# Minibinder variants against a DUF4123 domain-containing protein

The target is a DUF4123 domain-containing protein from Burkholderiaceae.

Target sequence: MSNLPGPQWSKRDTPDPRQPDKLTVFVQGAPDALLAPLPDFGGCLHWVSRRPRQPADAQFVIVERQINATTAQRLRSLRHPDRLVLTLLVDGLPYAATGCGPIVPTTAEALPRTLQLLASVLFAPVLGDGPMPLNWRDVQTVANRDAIGLPLDLDTSSEAGMSDELLMQLARFHGRTRIEPEALLASIYLPRGLPSLVSCSQQLRRLGAVTGHHCETRFALLVPESGRFTRLLALFPPGGALPEPFTPRK

Starting binder: MKFFHDLPINKSEKQAKKIISALTELLEDVQRSKSKSEFDKDLIRFLKSVIKEIKKQLKERRK

Folding the sequences together gives this model.
């Protein structure tokens, strides 16, 4: 298995501000123990629990139970076109919090898994390696919007697996809200030694079939340590908020 | 589905050539389908655009 460090390719050329060598994520409200097991991509992704002196590239704000008016005002004031500010709403309902940026509902039990999944969708495309990486600006353009984010972890080891699992997870969300995603960020992990990428085109076709024609999509093709899977962040307009916190894959 | 990518890709010449090779292989696979949906047409258009732009960037960096 090839473990190509992400930052080496960036360091050899003139730095592009839209494709940084390293990323820092400030997780506001997190203890150090929550961050310690998260992936660091060979030292290129820095998770910090305290506000860094230089503004972080991404800021995750942990909010428990409710985004009240004061919290919403603070979230709106944190938004920036060049920095991803994402709210992790723990054990709460993401009622329409207009202007607050992306809100990812989760539970206290699922929060560590939610962070792992978000790393694999938001940061692995930029810092990892594979046939098709993304720039940090790609991630920002998709994720930095007023939306309810639904992270999905799909087992694509069988031909039918991806479609069935995706439909089940979207049906849970869609059946409650009747809202289609407006944007999608996908990390497609292909097994090492896949010579023709035939499986990739089939997976992309299946993804397109369930997300619709108007969904703005950016995707990365990455090489996993093992297996074959797809991880997504589906972004929905906030008007159809989920009544209960999302529980990631069981 | 509408495909997007923010270009340019800041990669070493060696890495960029590997990306072109992989994307070209994917493009050829999608093009082998005899019945092309609107999704397939969108994906083909996208892949061609990305490959072309990366090749252009490689030429410019050599000068």
């Amino acid at each position: 298995m090839s473990n190509l460090p992400g930052p080496q390719w960036s360091k050899r050329d003139t730095p592009d501000p839209r494709q940084p060598d390293k990323l820092t994520v400030f997780v506001q409200g997190a203890p150090d123990a929550l961050l310690a097991p998260l992936p660091d991509f060979g030292g290129c992704l820095h998770w910090v629990s305290r506000r860094p002196r230089q503004p972080a590239d991404a800021q995750f704000v942990i909010v428990e139970r409710q985004i009240n008016a004061t919290t919403a005002q603070r979230l709106r004031s944190l938004r920036h076109p060049d920095r991803l500010v994402l709210t992790l709403l723990v054990d709460g309902l993401p009622y329409a919090a207009t202007g607050c940026g992306p809100i990812v509902p989760t539970t206290a039990e699922a929060l560590p898994r939610t962070l792992q999944l978000l790393a694999s969708v938001l940061f692995a495309p930029v810092l990892g390696d594979g046939p098709m990486p993304l720039n940090w600006r790609d991630v920002q353009t998709v994720a930095n919007r007023d939306a309810i984010g639904l992270p999905l972890d799909l087992d694509t080891s069988s031909e039918a697996g991806m479609s069935d699992e995706l439909l089940m997870q979207l049906a849970r969300f869609h059946g409650r809200t009747r809202i289609e995603p407006e944007a999608l960020l996908a990390s497609i992990y292909l097994p090492r030694g896949l010579p023709s990428l035939v499986s990739c085109s089939q997976q992309l076709r299946r993804l397109g079939a369930v997300t619709g024609h108007h969904c703005e999509t950016r995707f990365a093709l990455l090489v996993p340590e093992s297996g074959r899977f797809t991880r997504l962040l589906a972004l929905f307009p906030p008007g159809g908020a989920l009544p209960e916190p999302f529980t990631p894959r069981k | 589905m509408k495909f997007f990518h923010d270009l340019p890709i800041n990669k070493s010449e060696k890495q960029a050539k590997k990306i072109i090779s992989a994307l070209t292989e994917l493009l050829e696979d999608v093009q082998r389908s005899k019945s092309k949906s609107e999704f397939d047409k969108d994906l083909i258009r996208f892949l061609k655009s990305v490959i072309k732009e990366i090749k252009k960037q490689l030429k410019e960096r050599r000068k």

All structures and binding changes described here are computer predictions, with no experimental measurement behind them.

## K2Q + F4W + K11V

In the starting binder, our first baseline, strand residues K2 and F4 make backbone hydrogen bonds with target T217. K2 also bonds to target C215, F4 lies against target E216 and R218, and loop residue K11 rests on target P133.

Together, the replacements are expected to hurt binding. The binder docks differently: Q2 and V11 have no lasting contacts, and W4 moves to target P131 and L197. Lost strand pairing is a plausible cause, though no single replacement can be blamed.

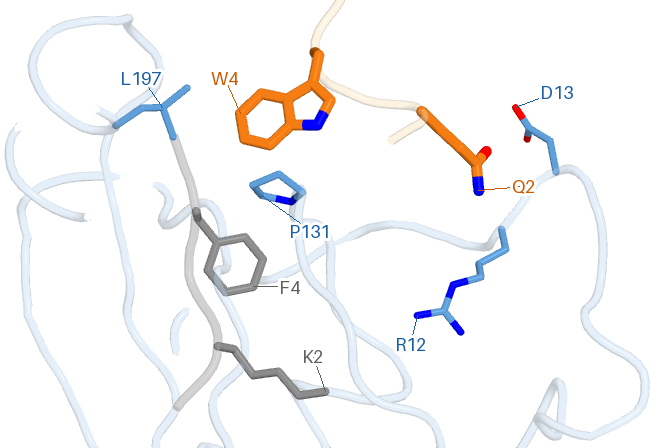
F4W and K2Q near target R12, D13, P131 and L197, with the old binder overlaid on the new pose; old side chains are gray, new ones orange and target residues blue. Here and below, any dashes link polar atoms that lie close in one sampled model; a bond that most other predictions lack is treated as absent in the text.

## F4K + S12I + L23V

Binder F4 covers target E216 and R218, loop residue S12 grazes target D13, and L23 in the first helix meets target M132.

This variant is expected to hurt badly, and no reliable complex emerges. Losing an aromatic ring and shortening a leucine could both weaken nonpolar packing, but their effects cannot be separated.

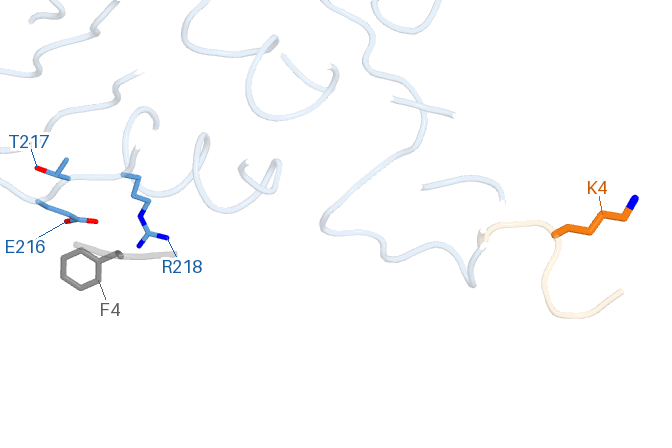
F4K overlaid on the baseline pose, beside target E216, T217 and R218.

## H5N + D29T

The binder's loop residue H5 touches target M132 and L134 and hydrogen-bonds to the P133 backbone. D29, in the first helix, contacts target V198 and bonds to S201.

The pair is expected to hurt. In a changed binding arrangement, N5 loses hold of the target and T29 only brushes target R205. Asparagine may be too small to stand in for the ring, although D29T could also contribute.

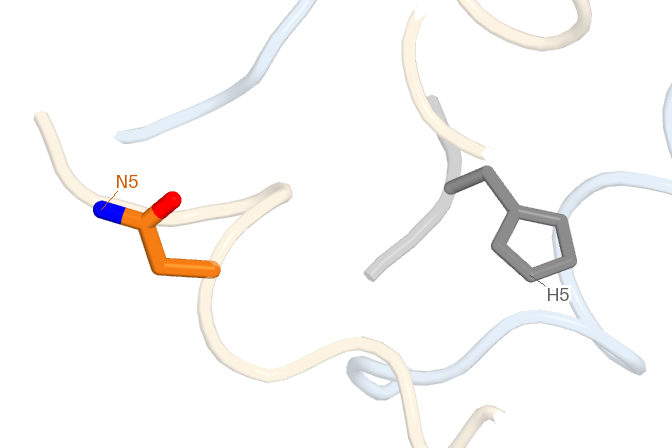
H5N with the old binder overlaid on the new pose, where no target residue is near enough to draw.

## K2W + I19S

Binder K2 pairs through its backbone with target C215 and T217, while I19 in the first helix leans on target P133.

These replacements, too, are expected to hurt. W2 reaches target G212 and H213 and keeps the T217 bond, and S19 bonds to the target P131 backbone. However, binder F4 loses its backbone bond to T217, and binder M1 leaves target L207 and G208. The new contacts apparently fail to compensate for a loosened N-terminus.

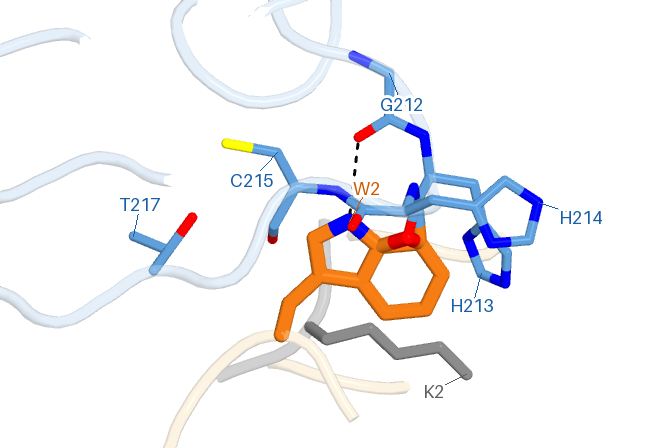
K2W beside target G212, H213, H214, C215 and T217.

## F39V

F39, in the binder's second helix, sits against target helix residues L204, R205 and G208.

Valine here is expected to help, and the variant becomes the baseline. V39 keeps R205 and G208 but gives up L204. Meanwhile, binder D40 gains packing with target R205, and binder L43 with target F219. The smaller side chain may let the helix settle more closely.

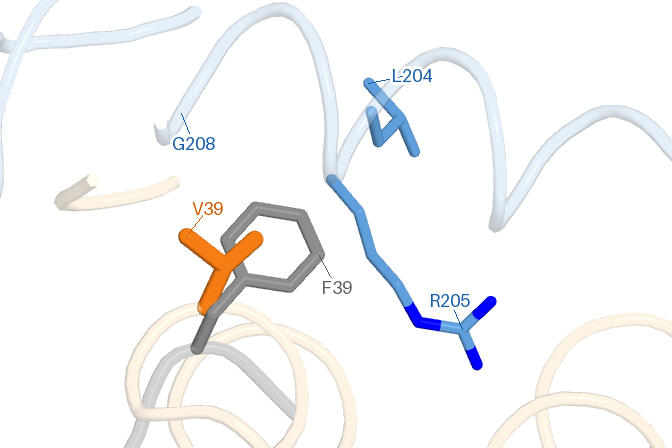
F39V beside target L204, R205 and G208.

## D29H

Binder D29 touches target V198 and hydrogen-bonds to S201.

Histidine is expected to make little difference, so the baseline stays. H29 retains V198 without the S201 bond, and binder L26 loses target C200. That hydrogen bond appears dispensable.

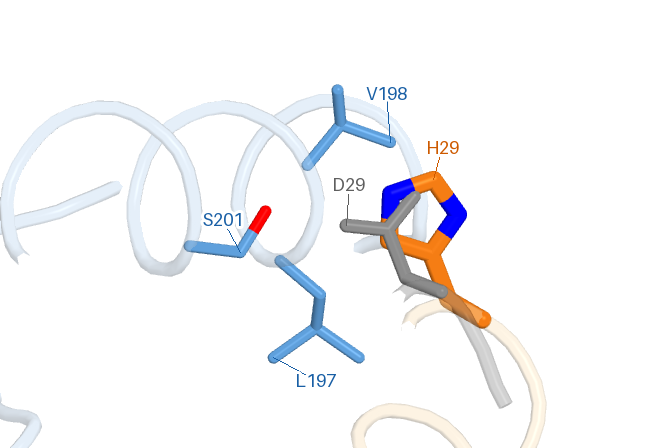
D29H near target L197, V198 and S201.

## F3M + V30R

The binder's strand residue F3 nestles against target L204, T217 and F219. V30, in the first helix, makes only glancing contact with target S201.

The combination is expected to hurt severely and yields no dependable docking. Flexible methionine may fill the largely nonpolar site less well than a ring, or the bulky, charged arginine may be hard to accommodate.

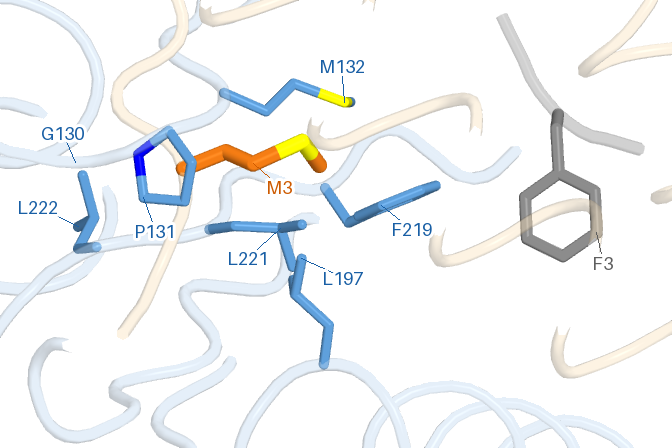
F3M overlaid on the baseline pose, with target G130, P131, M132, L197, F219, L221 and L222.

## F4W + D6S + L58M

Binder F4 lies over target E216 and R218. Loop residue D6 forms a salt bridge with target R137 and backbone hydrogen bonds with N135 and D138. L58, in the second helix, has no persistent target contact.

This set is expected to hurt greatly. The binder shifts, with W4 keeping its strand contacts and adding target W9 and S10. S6 bonds to D138 but lacks the salt bridge, and M58 stays uninvolved. Both variants containing F4W fare poorly, which casts suspicion on the larger ring, but the contacts do not clearly explain the loss.

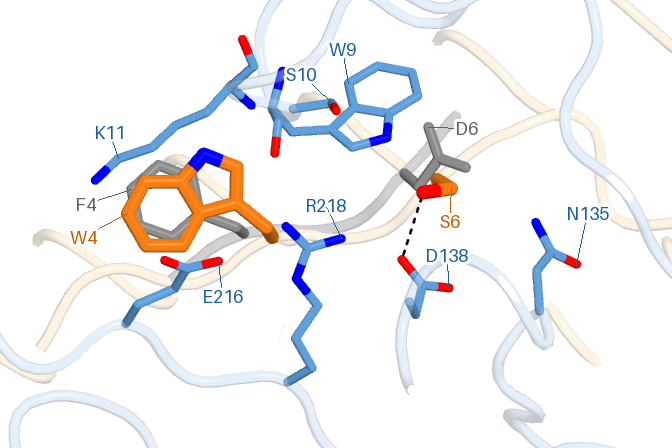
D6S and F4W among target W9, S10, K11, N135, D138, E216 and R218.

## K11I

Binder K11 rests against target P133 from the loop before the first helix.

Isoleucine alone is expected to hurt sharply, leaving the binder without a trustworthy placement. Valine here also belonged to an unfavorable variant, so this loop may tolerate β-branched, hydrophobic side chains less well than flexible lysine.

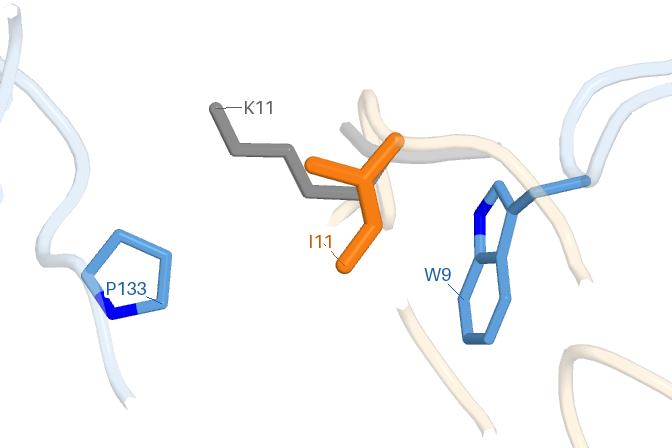
K11I overlaid on the baseline pose, near target W9 and P133.

## I9F

In the same binder loop, I9 just skims target N135.

Phenylalanine is expected to hurt a great deal, and the complex cannot be modelled with confidence. So faint an original contact hardly accounts for this; perhaps the ring crowds the nearby target loops.

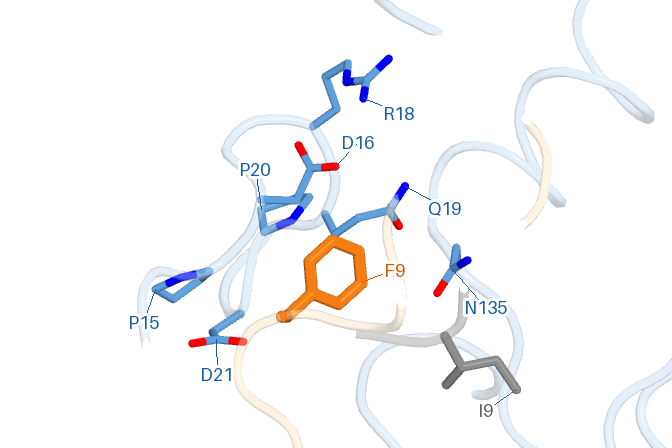
I9F overlaid on the baseline pose, near target P15, D16, R18, Q19, P20, D21 and N135.

## K2L

Binder K2 holds target C215 and T217 through backbone hydrogen bonds.

The replacement is expected to hurt heavily, with no convincing bound structure. Leucine could make the same backbone bonds, so the contacts leave this unexplained. Glutamine and tryptophan also appeared in poorer variants, suggesting that the lysine side chain itself matters.

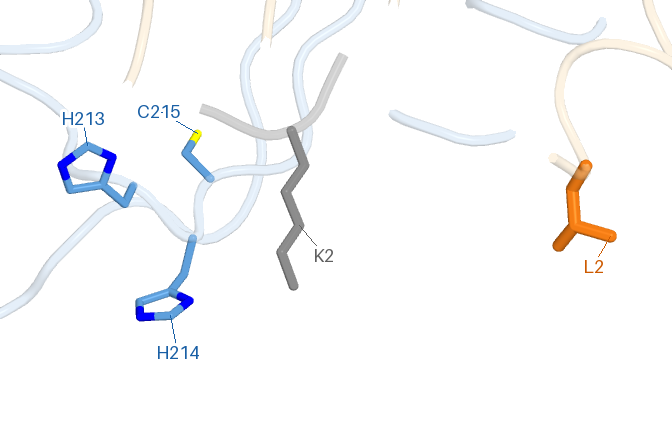
K2L overlaid on the baseline pose, beside target H213, H214 and C215.

## A22Q + S37T + R62W

A22, in the binder's first helix, touches target P131. Loop residue S37 grazes target R205, and R62 near the C-terminus makes no regular contact.

Jointly, these are expected to hurt substantially. The binder adopts another orientation, with Q22 on target V198, T37 on target G208 and W62 still uninvolved. Glutamine may need more room than the alanine site offers, though this is not tested alone.

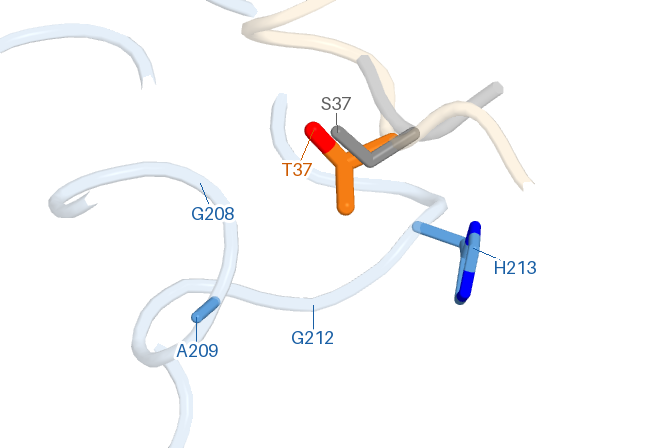
S37T near target G208, A209, G212 and H213, with the old binder overlaid on the new pose.

## E38K

E38, early in the binder's second helix, lies against target H213.

Reversing its charge is expected to hurt markedly, and no credible complex results. Lysine may be unwelcome near the histidine and target R205, or it may destabilize the start of the helix, where negative charge is generally favorable.

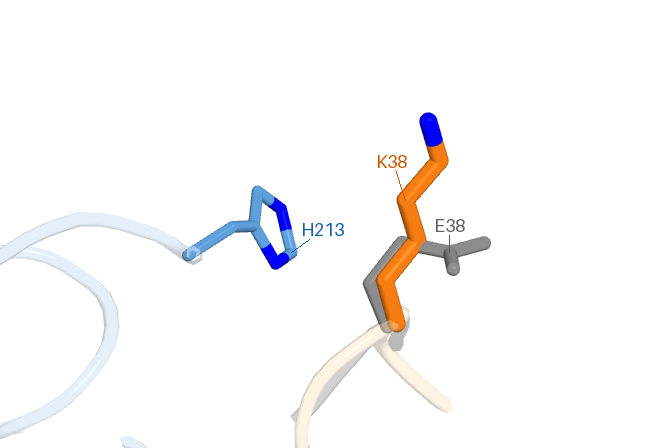
E38K overlaid on the baseline pose, next to target H213.

## H5Y + I9P

In the baseline, binder H5 bonds to the target P133 backbone and touches L134 and D138. Binder I9 has only its faint contact with target N135.

The two replacements are expected to help, and both carry forward. Y5 keeps the P133 bond and spreads across target M132, P133 and L134, while P9 meets target Q19. Binder P8 now lies along target P133, L134 and N135, although binder D6 and P8 lose backbone bonds to N135. A broader ring and a stiffer loop may together improve the fit.

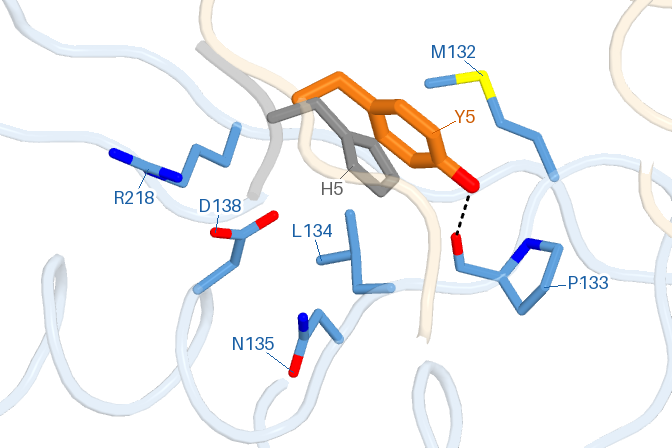
H5Y with target M132, P133, L134, N135, D138 and R218.

## Y5F + P9F + V39F

Binder Y5 covers target M132 through L134 and bonds to the P133 backbone. Binder P9 touches target Q19, and V39 contacts target R205 and G208.

Phenylalanine at all three positions is expected to hurt considerably. As the binder slides, F5 keeps only M132, F9 brushes target W9, and binder P8 loses its packing. F39 regains target L204. The missing tyrosine hydroxyl may matter, but phenylalanine was already disfavored at positions 9 and 39.

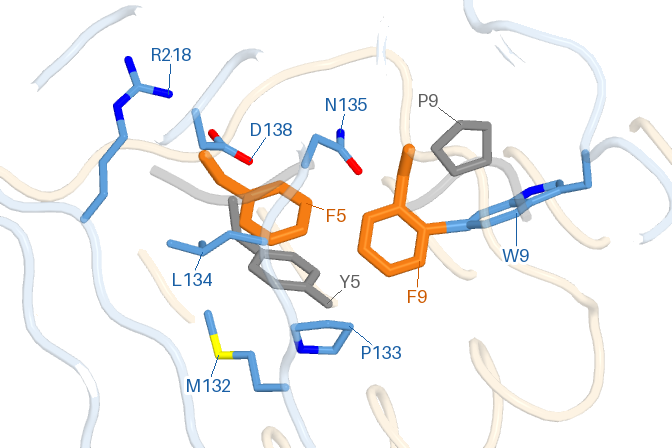
Y5F and P9F among target W9, M132, P133, L134, N135, D138 and R218.

## D6S + K18I + E25Q

Binder D6 bonds through its backbone to target D138, which brings like charges close together. In the binder's first helix, K18 has no stable contact, and E25 lies against target L194 and L197.

This combination is expected to help and becomes the baseline. S6 keeps the backbone bond and adds a side-chain bond to D138, and I18 reaches target P131. Q25 contacts target P7, W9 and L197 and bonds to the P195 backbone. Binder D29 trades its bond with target S201 for one with the L197 backbone.

Relieved repulsion and a better match to nonpolar surfaces probably contribute, though no replacement is isolated. D6S also appeared in an unfavorable variant, so its value may depend on context.

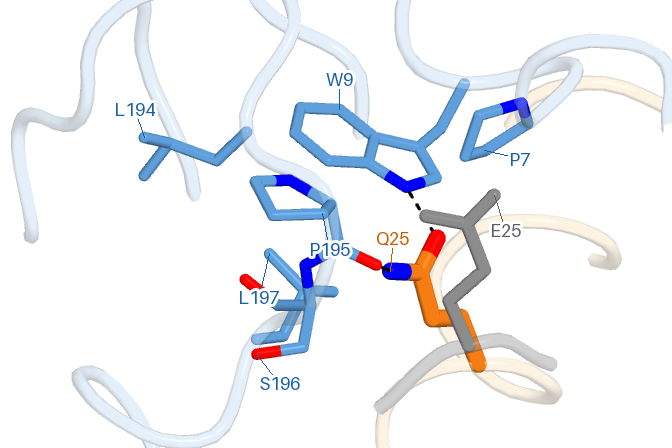
E25Q with target P7, W9, L194, P195, S196 and L197.

## The final design

The best design carries H5Y + D6S + I9P + K18I + E25Q + F39V. It is predicted to bind far better than the starting binder, through a confidently modelled interface.

Final binder: MKFFYSLPPNKSEKQAKIIISALTQLLEDVQRSKSKSEVDKDLIRFLKSVIKEIKKQLKERRK

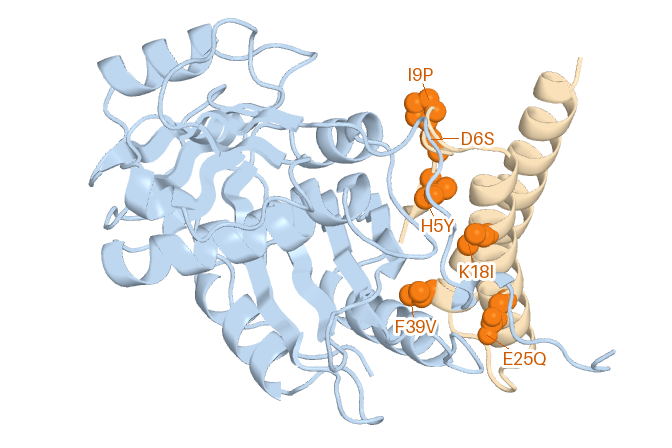
The final complex, with the target pale blue, the binder pale orange and side chains that differ from the start shown as orange spheres.

## What the target wants from a binder

The predictions favor a short N-terminal strand paired with target C215 and T217, keeping binder K2, F3 and F4. Along the target's P131 to D138 stretch, they favor a hydrogen-bonding aromatic at binder position 5, a small neutral hydrogen-bonding residue at 6, prolines at 8 and 9, lysine at 11, and nonpolar side chains at 18, 19 and 23.

Against the target's L197 to G208 region, the preferred binder has neutral, polar Q25, hydrophobic L26 and L43, compact V39, and D40 for a salt bridge with target R205. Binder position 29 accepts aspartate or histidine. Of the favorable replacements, only F39V is supported on its own.

The clearest things to avoid in the binder are leucine at 2, phenylalanine at 9 or 39, isoleucine at 11 and lysine at 38. Replacing F3 or F4, or enlarging A22, also looks risky, though that evidence comes only from combined replacements.